# Reading a minibinder interface, one side chain at a time

A lysine on one helix of the target met the starting binder in varied ways: a salt bridge with an aspartate, a backbone hydrogen bond involving a glutamate, and packing against a leucine. That target was molybdenum cofactor guanylyltransferase from Ekhidna, and its partner was a 70-residue minibinder. All structures and binding effects here were predicted by a model, not measured in experiments.

Target sequence: MVLMGGQSSRMGTDKSALNYHGKPQVEYLFDLLRSKLPKSFVSVRKGQSVGFTDHVIEDSLDTKGPINGIISAMRAHPDKSWLVLAVDLPFVTEQTIDHLIKNRDQTALGTSLATQETGLPEPLIAIWEAHARPVLEEFHIEHDMRCPRKFMMNHEVHLAHPQDDQELYNANNPDEYEFAKSLIQ

Starting binder: RHPGADALYEEVKTPADQRLQLRHLLKTTGGDEAKSFRIFAAFYRSVGYTDREIAGIVAANADVVEEARQ

This is the structural model for those sequences.
């Protein structure tokens, strides 16, 4: 599932307009996932659509942030596990996704990539297991926690490191967008 | 100062979050204290902490280190 996100004040534009690889980044990542998984979806806000697929998961909570998309997908398909990608990951490749799948630990609540530099999970380059849903909903609803990274630090999550920490680079502002674009194009 | 480090620091800067971060590193390194403290110290040094401040944080969380030894 690709998390489309919304407008970012840091970017000044809709993240769905990002283009590193000759097409919108959301479509690029969706096509990567579709090549590896039997079904792929885009996480969207209520009433939002995308032009390249009708496979969407709408936000079902009033919560802001990526936890809404993750819980909404788990509720919509309670028997499925989810490979989750944020859209602001310019250097994610097929090999990044293959490495994450290869290192999946289905006994854990999820499997996340983590940089060697920080040792911290990247919850939006991760597999979230179907059995994590009750624990994640308790974390959010009962304890008013919203940060997926803190969830993964508090719970049994398997970590794997990419071959290069740059694969996990987030482009969070226009300068970082242009930097990443210059390296890809 | 690193833009990505600042964003991550804002997410984990509170004493409770630093304690969680230290517990996480000890757990994921399989209790390797030297590696865990090196990674922890390198991150906080990169956002402007002194070695004394970092040592103080680790010392204040000695119970987390003991927890990981079990």
């Amino acid at each position: 599932m690709v998390l489309m996100g919304g407008q970012s004040s840091r970017m000044g534009t809709d993240k769905s307009a990002l283009n590193y690889h000759g097409k919108p980044q959301v479509e690029y990542l969706f096509d990567l996932l579709r090549s590896k998984l039997p079904k792929s979806f885009v996480s969207v806000r209520k009433g939002q659509s995308v032009g390249f697929t009708d496979h969407v998961i709408e936000d079902s909570l009033d919560t802001k942030g990526p936890i809404n998309g993750i819980i909404s997908a788990m509720r919509a398909h309670p028997d499925k596990s989810w490979l989750v990608l944020a859209v602001d990951l310019p250097f994610v490749t097929e090999q990044t996704i293959d490495h994450l799948i290869k290192n999946r630990d289905q006994t854990a609540l999820g499997t996340s990539l983590a940089t060697q530099e920080t040792g911290l999970p990247e919850p939006l380059i991760a597999i979230w297991e179907a059995h994590a849903r009750p624990v994640l909903e308790e974390f959010h609803i009962e304890h008013d926690m919203r940060c997926p990274r803190k969830f993964m630090m508090n719970h049994e999550v398997h970590l794997a490191h990419p071959q290069d920490d740059q694969e996990l680079y987030n482009a969070n502002n226009p300068d970082e967008y242009e930097f990443a674009k210059s390296l890809i194009q | 100062r690193h833009p990505g480090a600042d964003a991550l620091y804002e997410e984990v800067k509170t004493p409770a979050d630093q304690r969680l971060q230290l517990r996480h590193l000890l757990k994921t390194t399989g209790g390797d204290e030297a590696k865990s403290f090196r990674i922890f110290a390198a991150f906080y040094r990169s956002v402007g902490y002194t070695d004394r401040e970092i040592a103080g944080i680790v010392a204040a969380n000695a119970d987390v280190v003991e927890e990981a030894r079990q």

Each mutation was made in the binder and judged against the parent, meaning the best design up to that point.

## 1. Q21V

Gln21, on the binder's second helix, rested against target Leu120. In our computational screen, Q21V was predicted to strengthen binding, and the mutant became the parent. Valine kept that contact and added target Met153, suggesting that this greasy patch preferred a less polar partner.

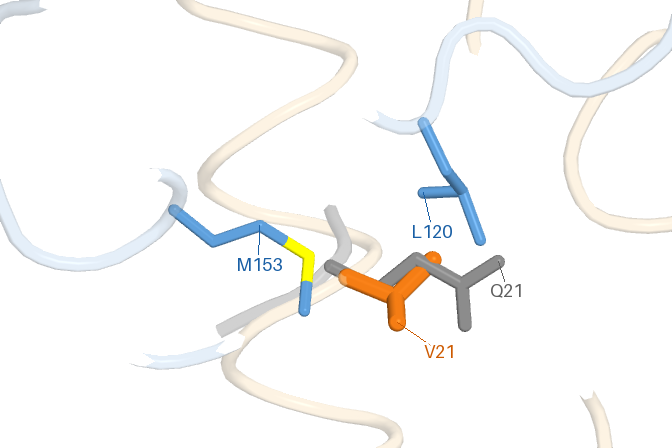
Q21V beside target Leu120 and Met153, with the old side chain in gray, the new one in orange and target residues in blue. Dashes in these pictures mark polar contacts in a single prediction; the description keeps to bonds found in a majority of the models.

## 2. E11H

Glu11, on the binder's first helix, made a salt bridge with target Arg149 and a backbone hydrogen bond to target Lys150. Under E11H, the predicted interaction was strongly disfavored. No reliable pose emerged, plausibly because histidine lacked the negative charge to pair with arginine.

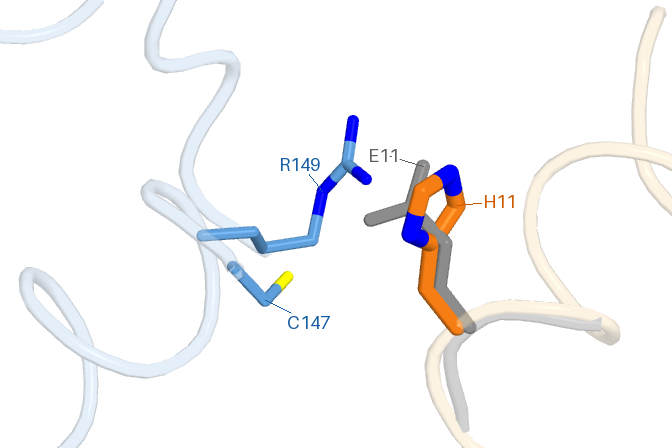
E11H with target Cys147 and Arg149.

## 3. D17N

Consider D17N, which replaced the second-helix aspartate bridging to target Lys150. It worsened predicted binding sharply, and the binder's placement became uncertain. Asparagine is similar in size but neutral, so the missing charge was the likely cause.

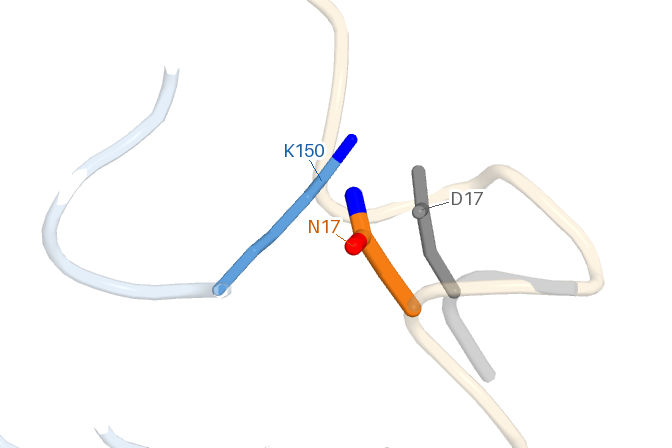
D17N laid onto the parent's pose, beside target Lys150.

## 4. P3T

Pro3, in the binder's opening loop, lay against target Tyr169. For P3T, the computed binding verdict was unfavorable. The model could not settle on an arrangement; proline's ring may have both stiffened the loop and suited the aromatic surface.

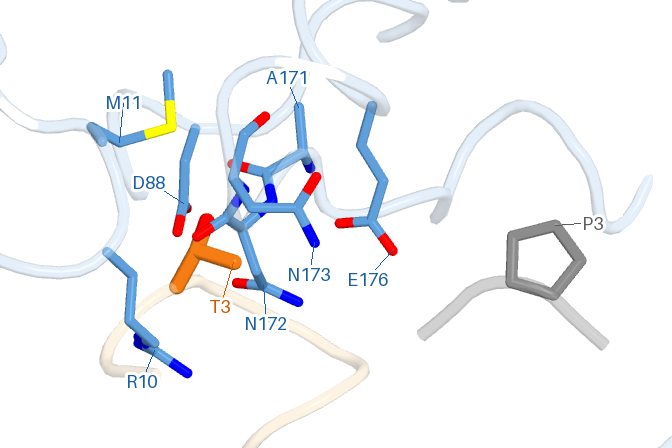
P3T laid onto the parent's pose, with target residues including Arg10, Ala171 and Asn172.

## 5. A7E

Ala7, on the binder's first helix, only grazed target Arg10 and Asn172. With A7E, predicted affinity went down. Despite the nearby arginine, no trustworthy pose formed, leaving the contacts unable to explain the loss. Space may have been too tight for glutamate.

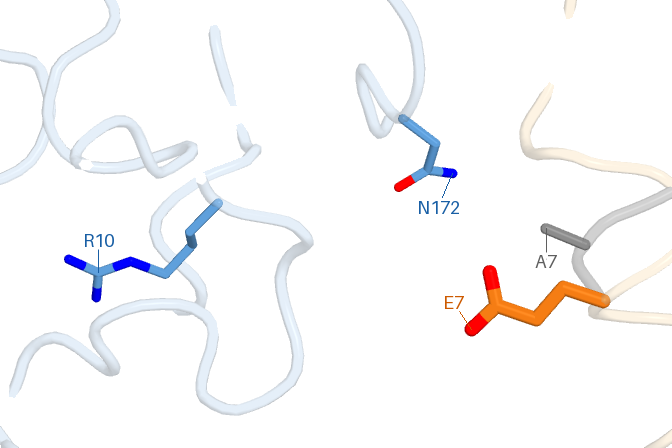
A7E with target Arg10 and Asn172.

## 6. H2I

His2, in the binder's opening loop, leaned on target Glu117. Following H2I, modelled binding was enhanced, and the mutation joined Q21V in the parent. Isoleucine touched the same residue, so the contacts offered no clear reason for the gain.

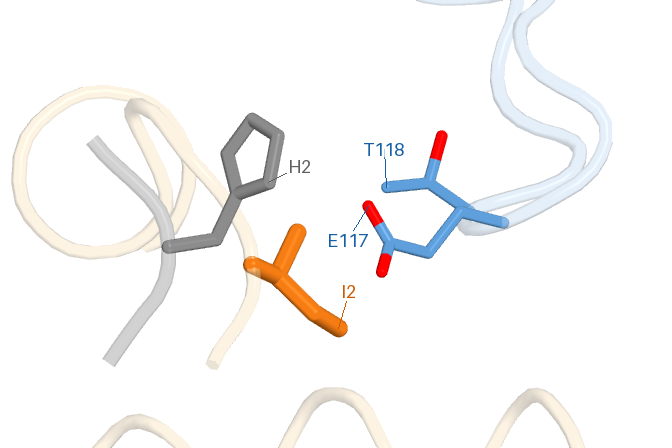
H2I with target Glu117 and Thr118.

## 7. L20M

Leu20, on the binder's second helix, nestled against target Lys150, Met153 and Asn154. The screen predicted that L20M would weaken binding. Methionine kept those partners, but binder Val21 lost touch with target Met153, hinting that leucine's shape fitted this neighborhood better.

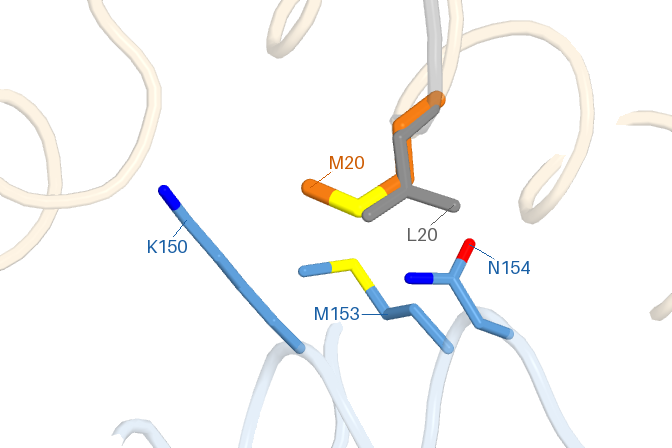
L20M with target Lys150, Met153 and Asn154.

## 8. L8E

Leu8, on the binder's first helix, sat against target Leu120 and Arg149. Under L8E, the modelled interaction was heavily disfavored. Glutamate found no stable partner, and the binder shifted. New contacts appeared, including a salt bridge from binder Asp6 to target Arg10, but binder Glu11 lost its bridge and binder Ile2 and Val21 lost packing. A charge was probably costly at this hydrophobic spot.

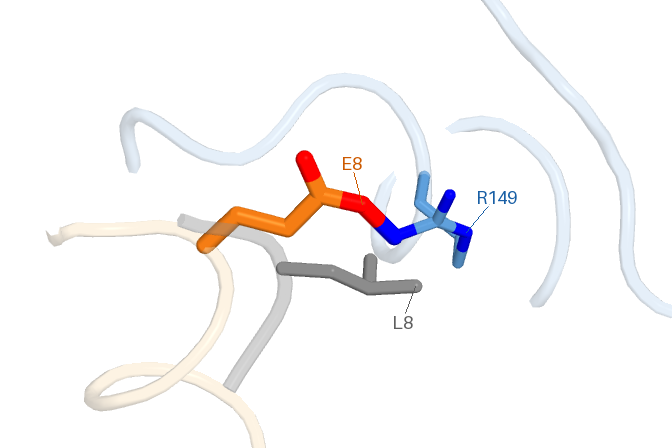
L8E beside target Arg149, with the parent laid onto the new pose.

## 9. V21Y

Consider V21Y, which put an aromatic ring where the binder's valine met target Leu120 and Met153. It improved predicted binding greatly and was carried forward with H2I. Tyrosine retained both contacts and hydrogen-bonded to the backbone of target Thr118. Elsewhere, binder Glu11 picked up target Cys147, while binder Leu25 left target Gly119. The ring likely covered the hydrophobic patch while its hydroxyl anchored it to the loop.

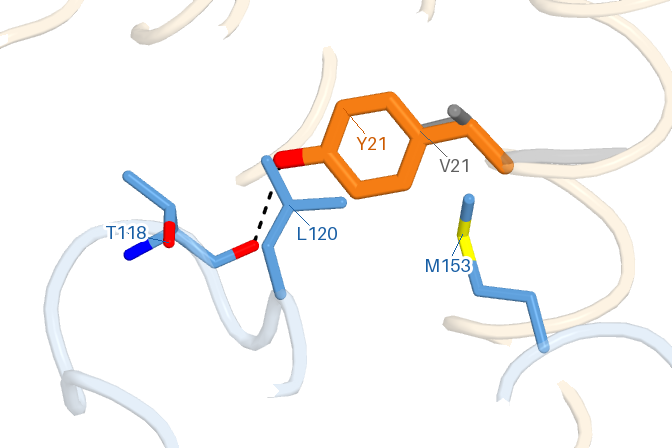
V21Y with target Thr118, Leu120 and Met153.

## 10. L20Y

In the new parent, binder Leu20 still touched target Lys150, Met153 and Asn154. The predicted binding verdict on L20Y was unfavorable. Tyrosine kept only Asn154. Binder Glu11 gained packing against target Arg149, but it and binder Lys27 each lost a hydrogen bond. As with methionine, shape seemed to be the problem, this time with added bulk.

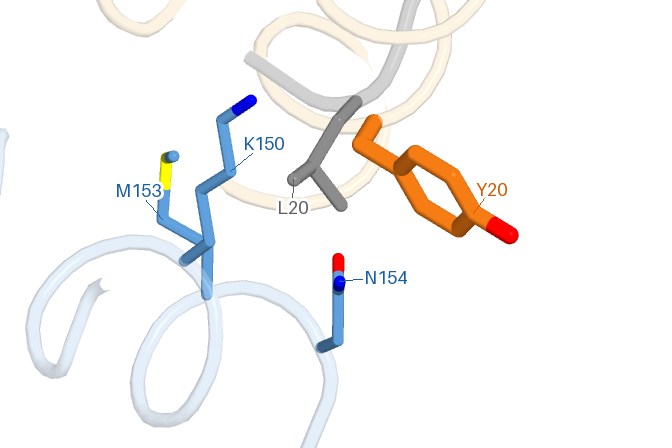
L20Y with target Lys150, Met153 and Asn154.

## 11. S36A

Ser36, on the binder's third helix, had no lasting contact with the target. Predicted affinity stayed about flat for S36A, and the parent was retained. Alanine found no partner either, and binder Lys27 lost its hydrogen bond to target His155 at little apparent cost.

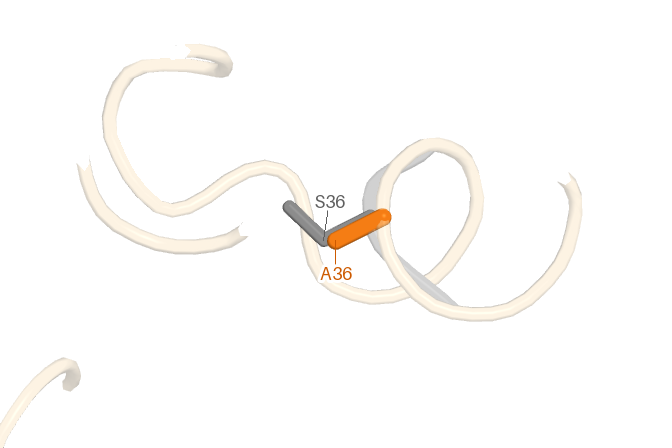
S36A, with no target residue near enough to draw.

## 12. H24T

His24, on the binder's second helix, hydrogen-bonded to the backbone of target Gly119 and pressed against target Pro121 and Met153. Following H24T, computed binding was greatly reduced. Threonine kept only Met153, and binder Leu20 slipped off target Lys150. The shorter side chain apparently could not reach the target's loop.

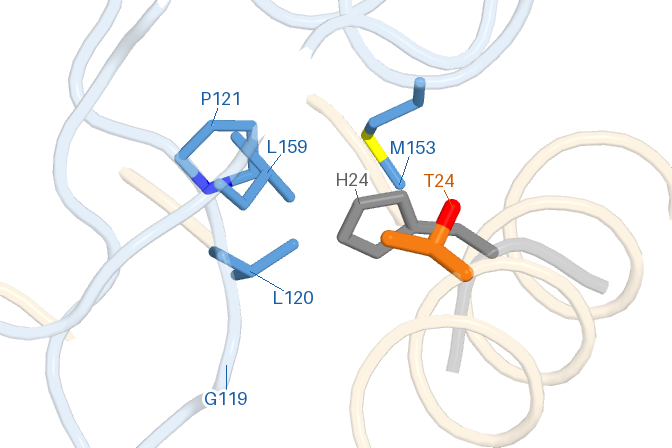
H24T with target residues including Gly119, Pro121 and Met153.

## 13. K27S

Lys27, further along the binder's second helix, hydrogen-bonded to the backbone of target Met153 and His155. K27S was predicted to leave binding essentially unchanged and was not kept. Serine merely brushed target Glu156, so those bonds seemed to add little, perhaps because water could satisfy the same groups.

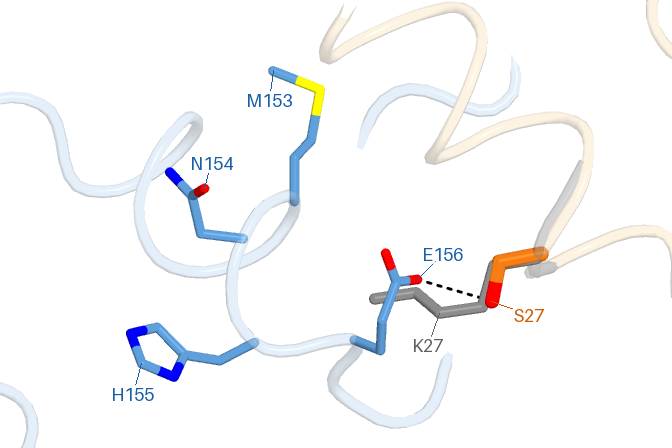
K27S with target Met153, Asn154, His155 and Glu156.

## 14. K27R

K27R preserved the positive charge where the binder's lysine reached the backbone of target Met153 and His155. The modelled interaction was largely unaffected, so the parent stood. Arginine made the same hydrogen bonds, consistent with a tolerant position.

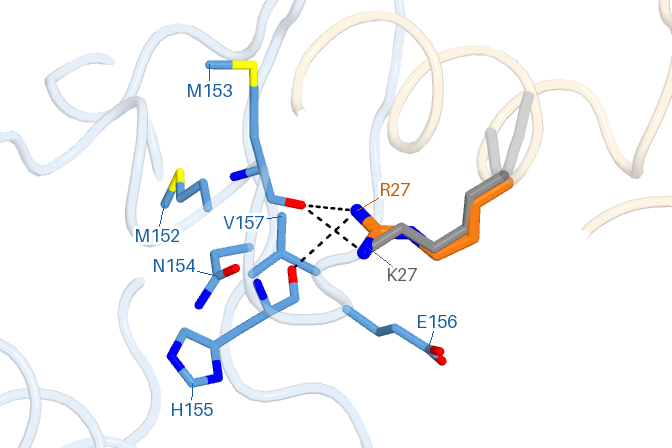
K27R with the target stretch from Met152 to Val157.

## 15. Y49F

Consider Y49F, which removed the hydroxyl from a binder loop tyrosine with no regular target partner. It left predicted binding about where it was and was not adopted. Phenylalanine also stayed off the interface, which probably explained the indifference.

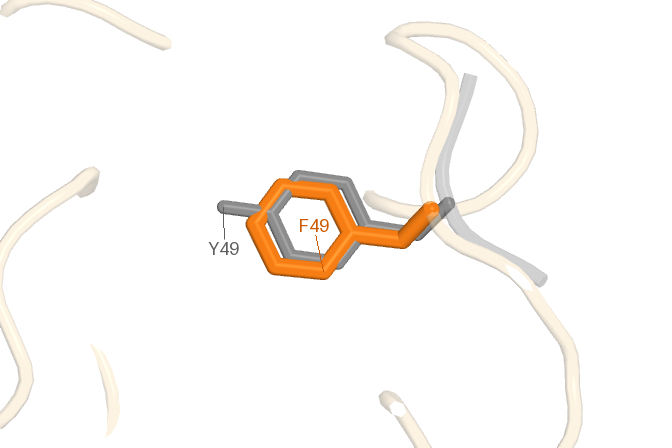
Y49F, with no target residue within drawing range.

## 16. H24Y

H24Y enlarged the binder ring that bonded to target Gly119 and lay against target Pro121 and Met153. The computed binding verdict was unfavorable, though less so than for threonine. Tyrosine kept all those interactions and added packing with target Gly119 and Leu159, so the contacts did not explain the decline. Histidine may simply have been the better size.

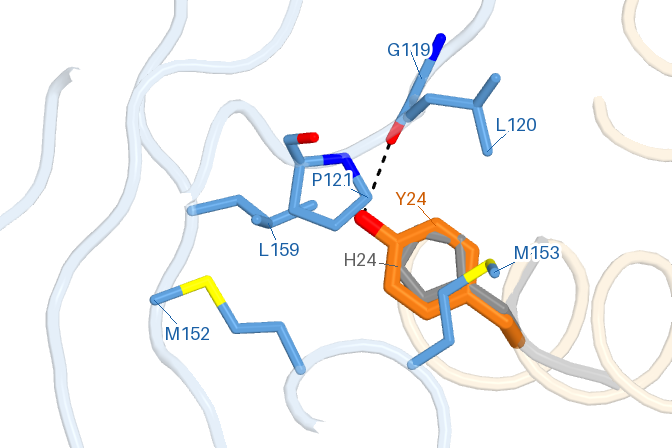
H24Y with target residues including Gly119, Pro121, Met153 and Leu159.

## 17. K27Q

K27Q put a neutral amide in place of the binder lysine bonded to target Met153 and His155. Predicted affinity held roughly level, and lysine stayed. Glutamine made no persistent target contact, again suggesting that those bonds were dispensable.

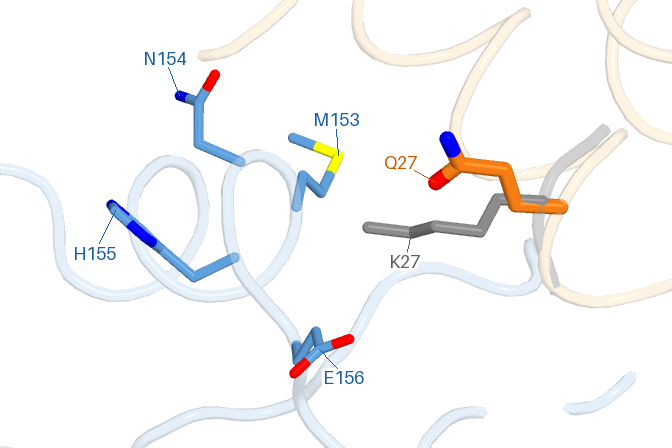
K27Q with target Met153, Asn154, His155 and Glu156.

## 18. L8H

L8H placed a polar ring where binder Leu8 met target Leu120 and Arg149. Following this mutation, predicted binding was reduced. Histidine kept Leu120 and hydrogen-bonded to target Glu122, but left Arg149, and binder Glu11 lost its hydrogen bond to target Lys150. Together with the larger penalty for glutamate, this suggested a preference for a nonpolar side chain.

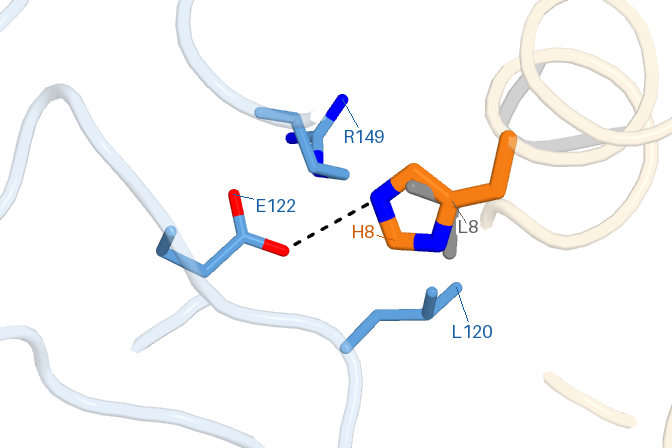
L8H with target Leu120, Glu122 and Arg149.

## What this target wants

The best design was mutant 9, which carried H2I/Q21Y relative to the start. It ranked far above the starting binder in predicted binding, and its interface was modelled with confidence.

Final binder: RIPGADALYEEVKTPADQRLYLRHLLKTTGGDEAKSFRIFAAFYRSVGYTDREIAGIVAANADVVEEARQ

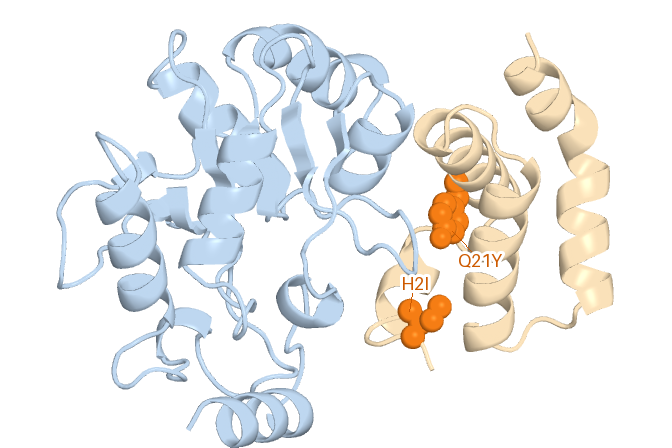
The final complex, with the target in pale blue, the binder in pale orange and the H2I/Q21Y side chains as orange spheres.

The predictions favored acidic residues at binder positions 11 and 17, facing target Arg149 and Lys150, and leucines at positions 8 and 20, against target Leu120 and Met153 respectively. They also favored rings that combined packing with a hydrogen bond to the target's loop backbone: binder Tyr21 to target Thr118, and binder His24 to target Gly119. In the binder's opening loop, Ile2 and Pro3 were the preferred choices among those tried, while positions 27, 36 and 49 tolerated every substitution tested.

The predictions argued against removing either acid, making position 8 polar, putting glutamate at position 7, or changing the size and shape of binder Leu20 or His24, even when the replacement touched more of the target.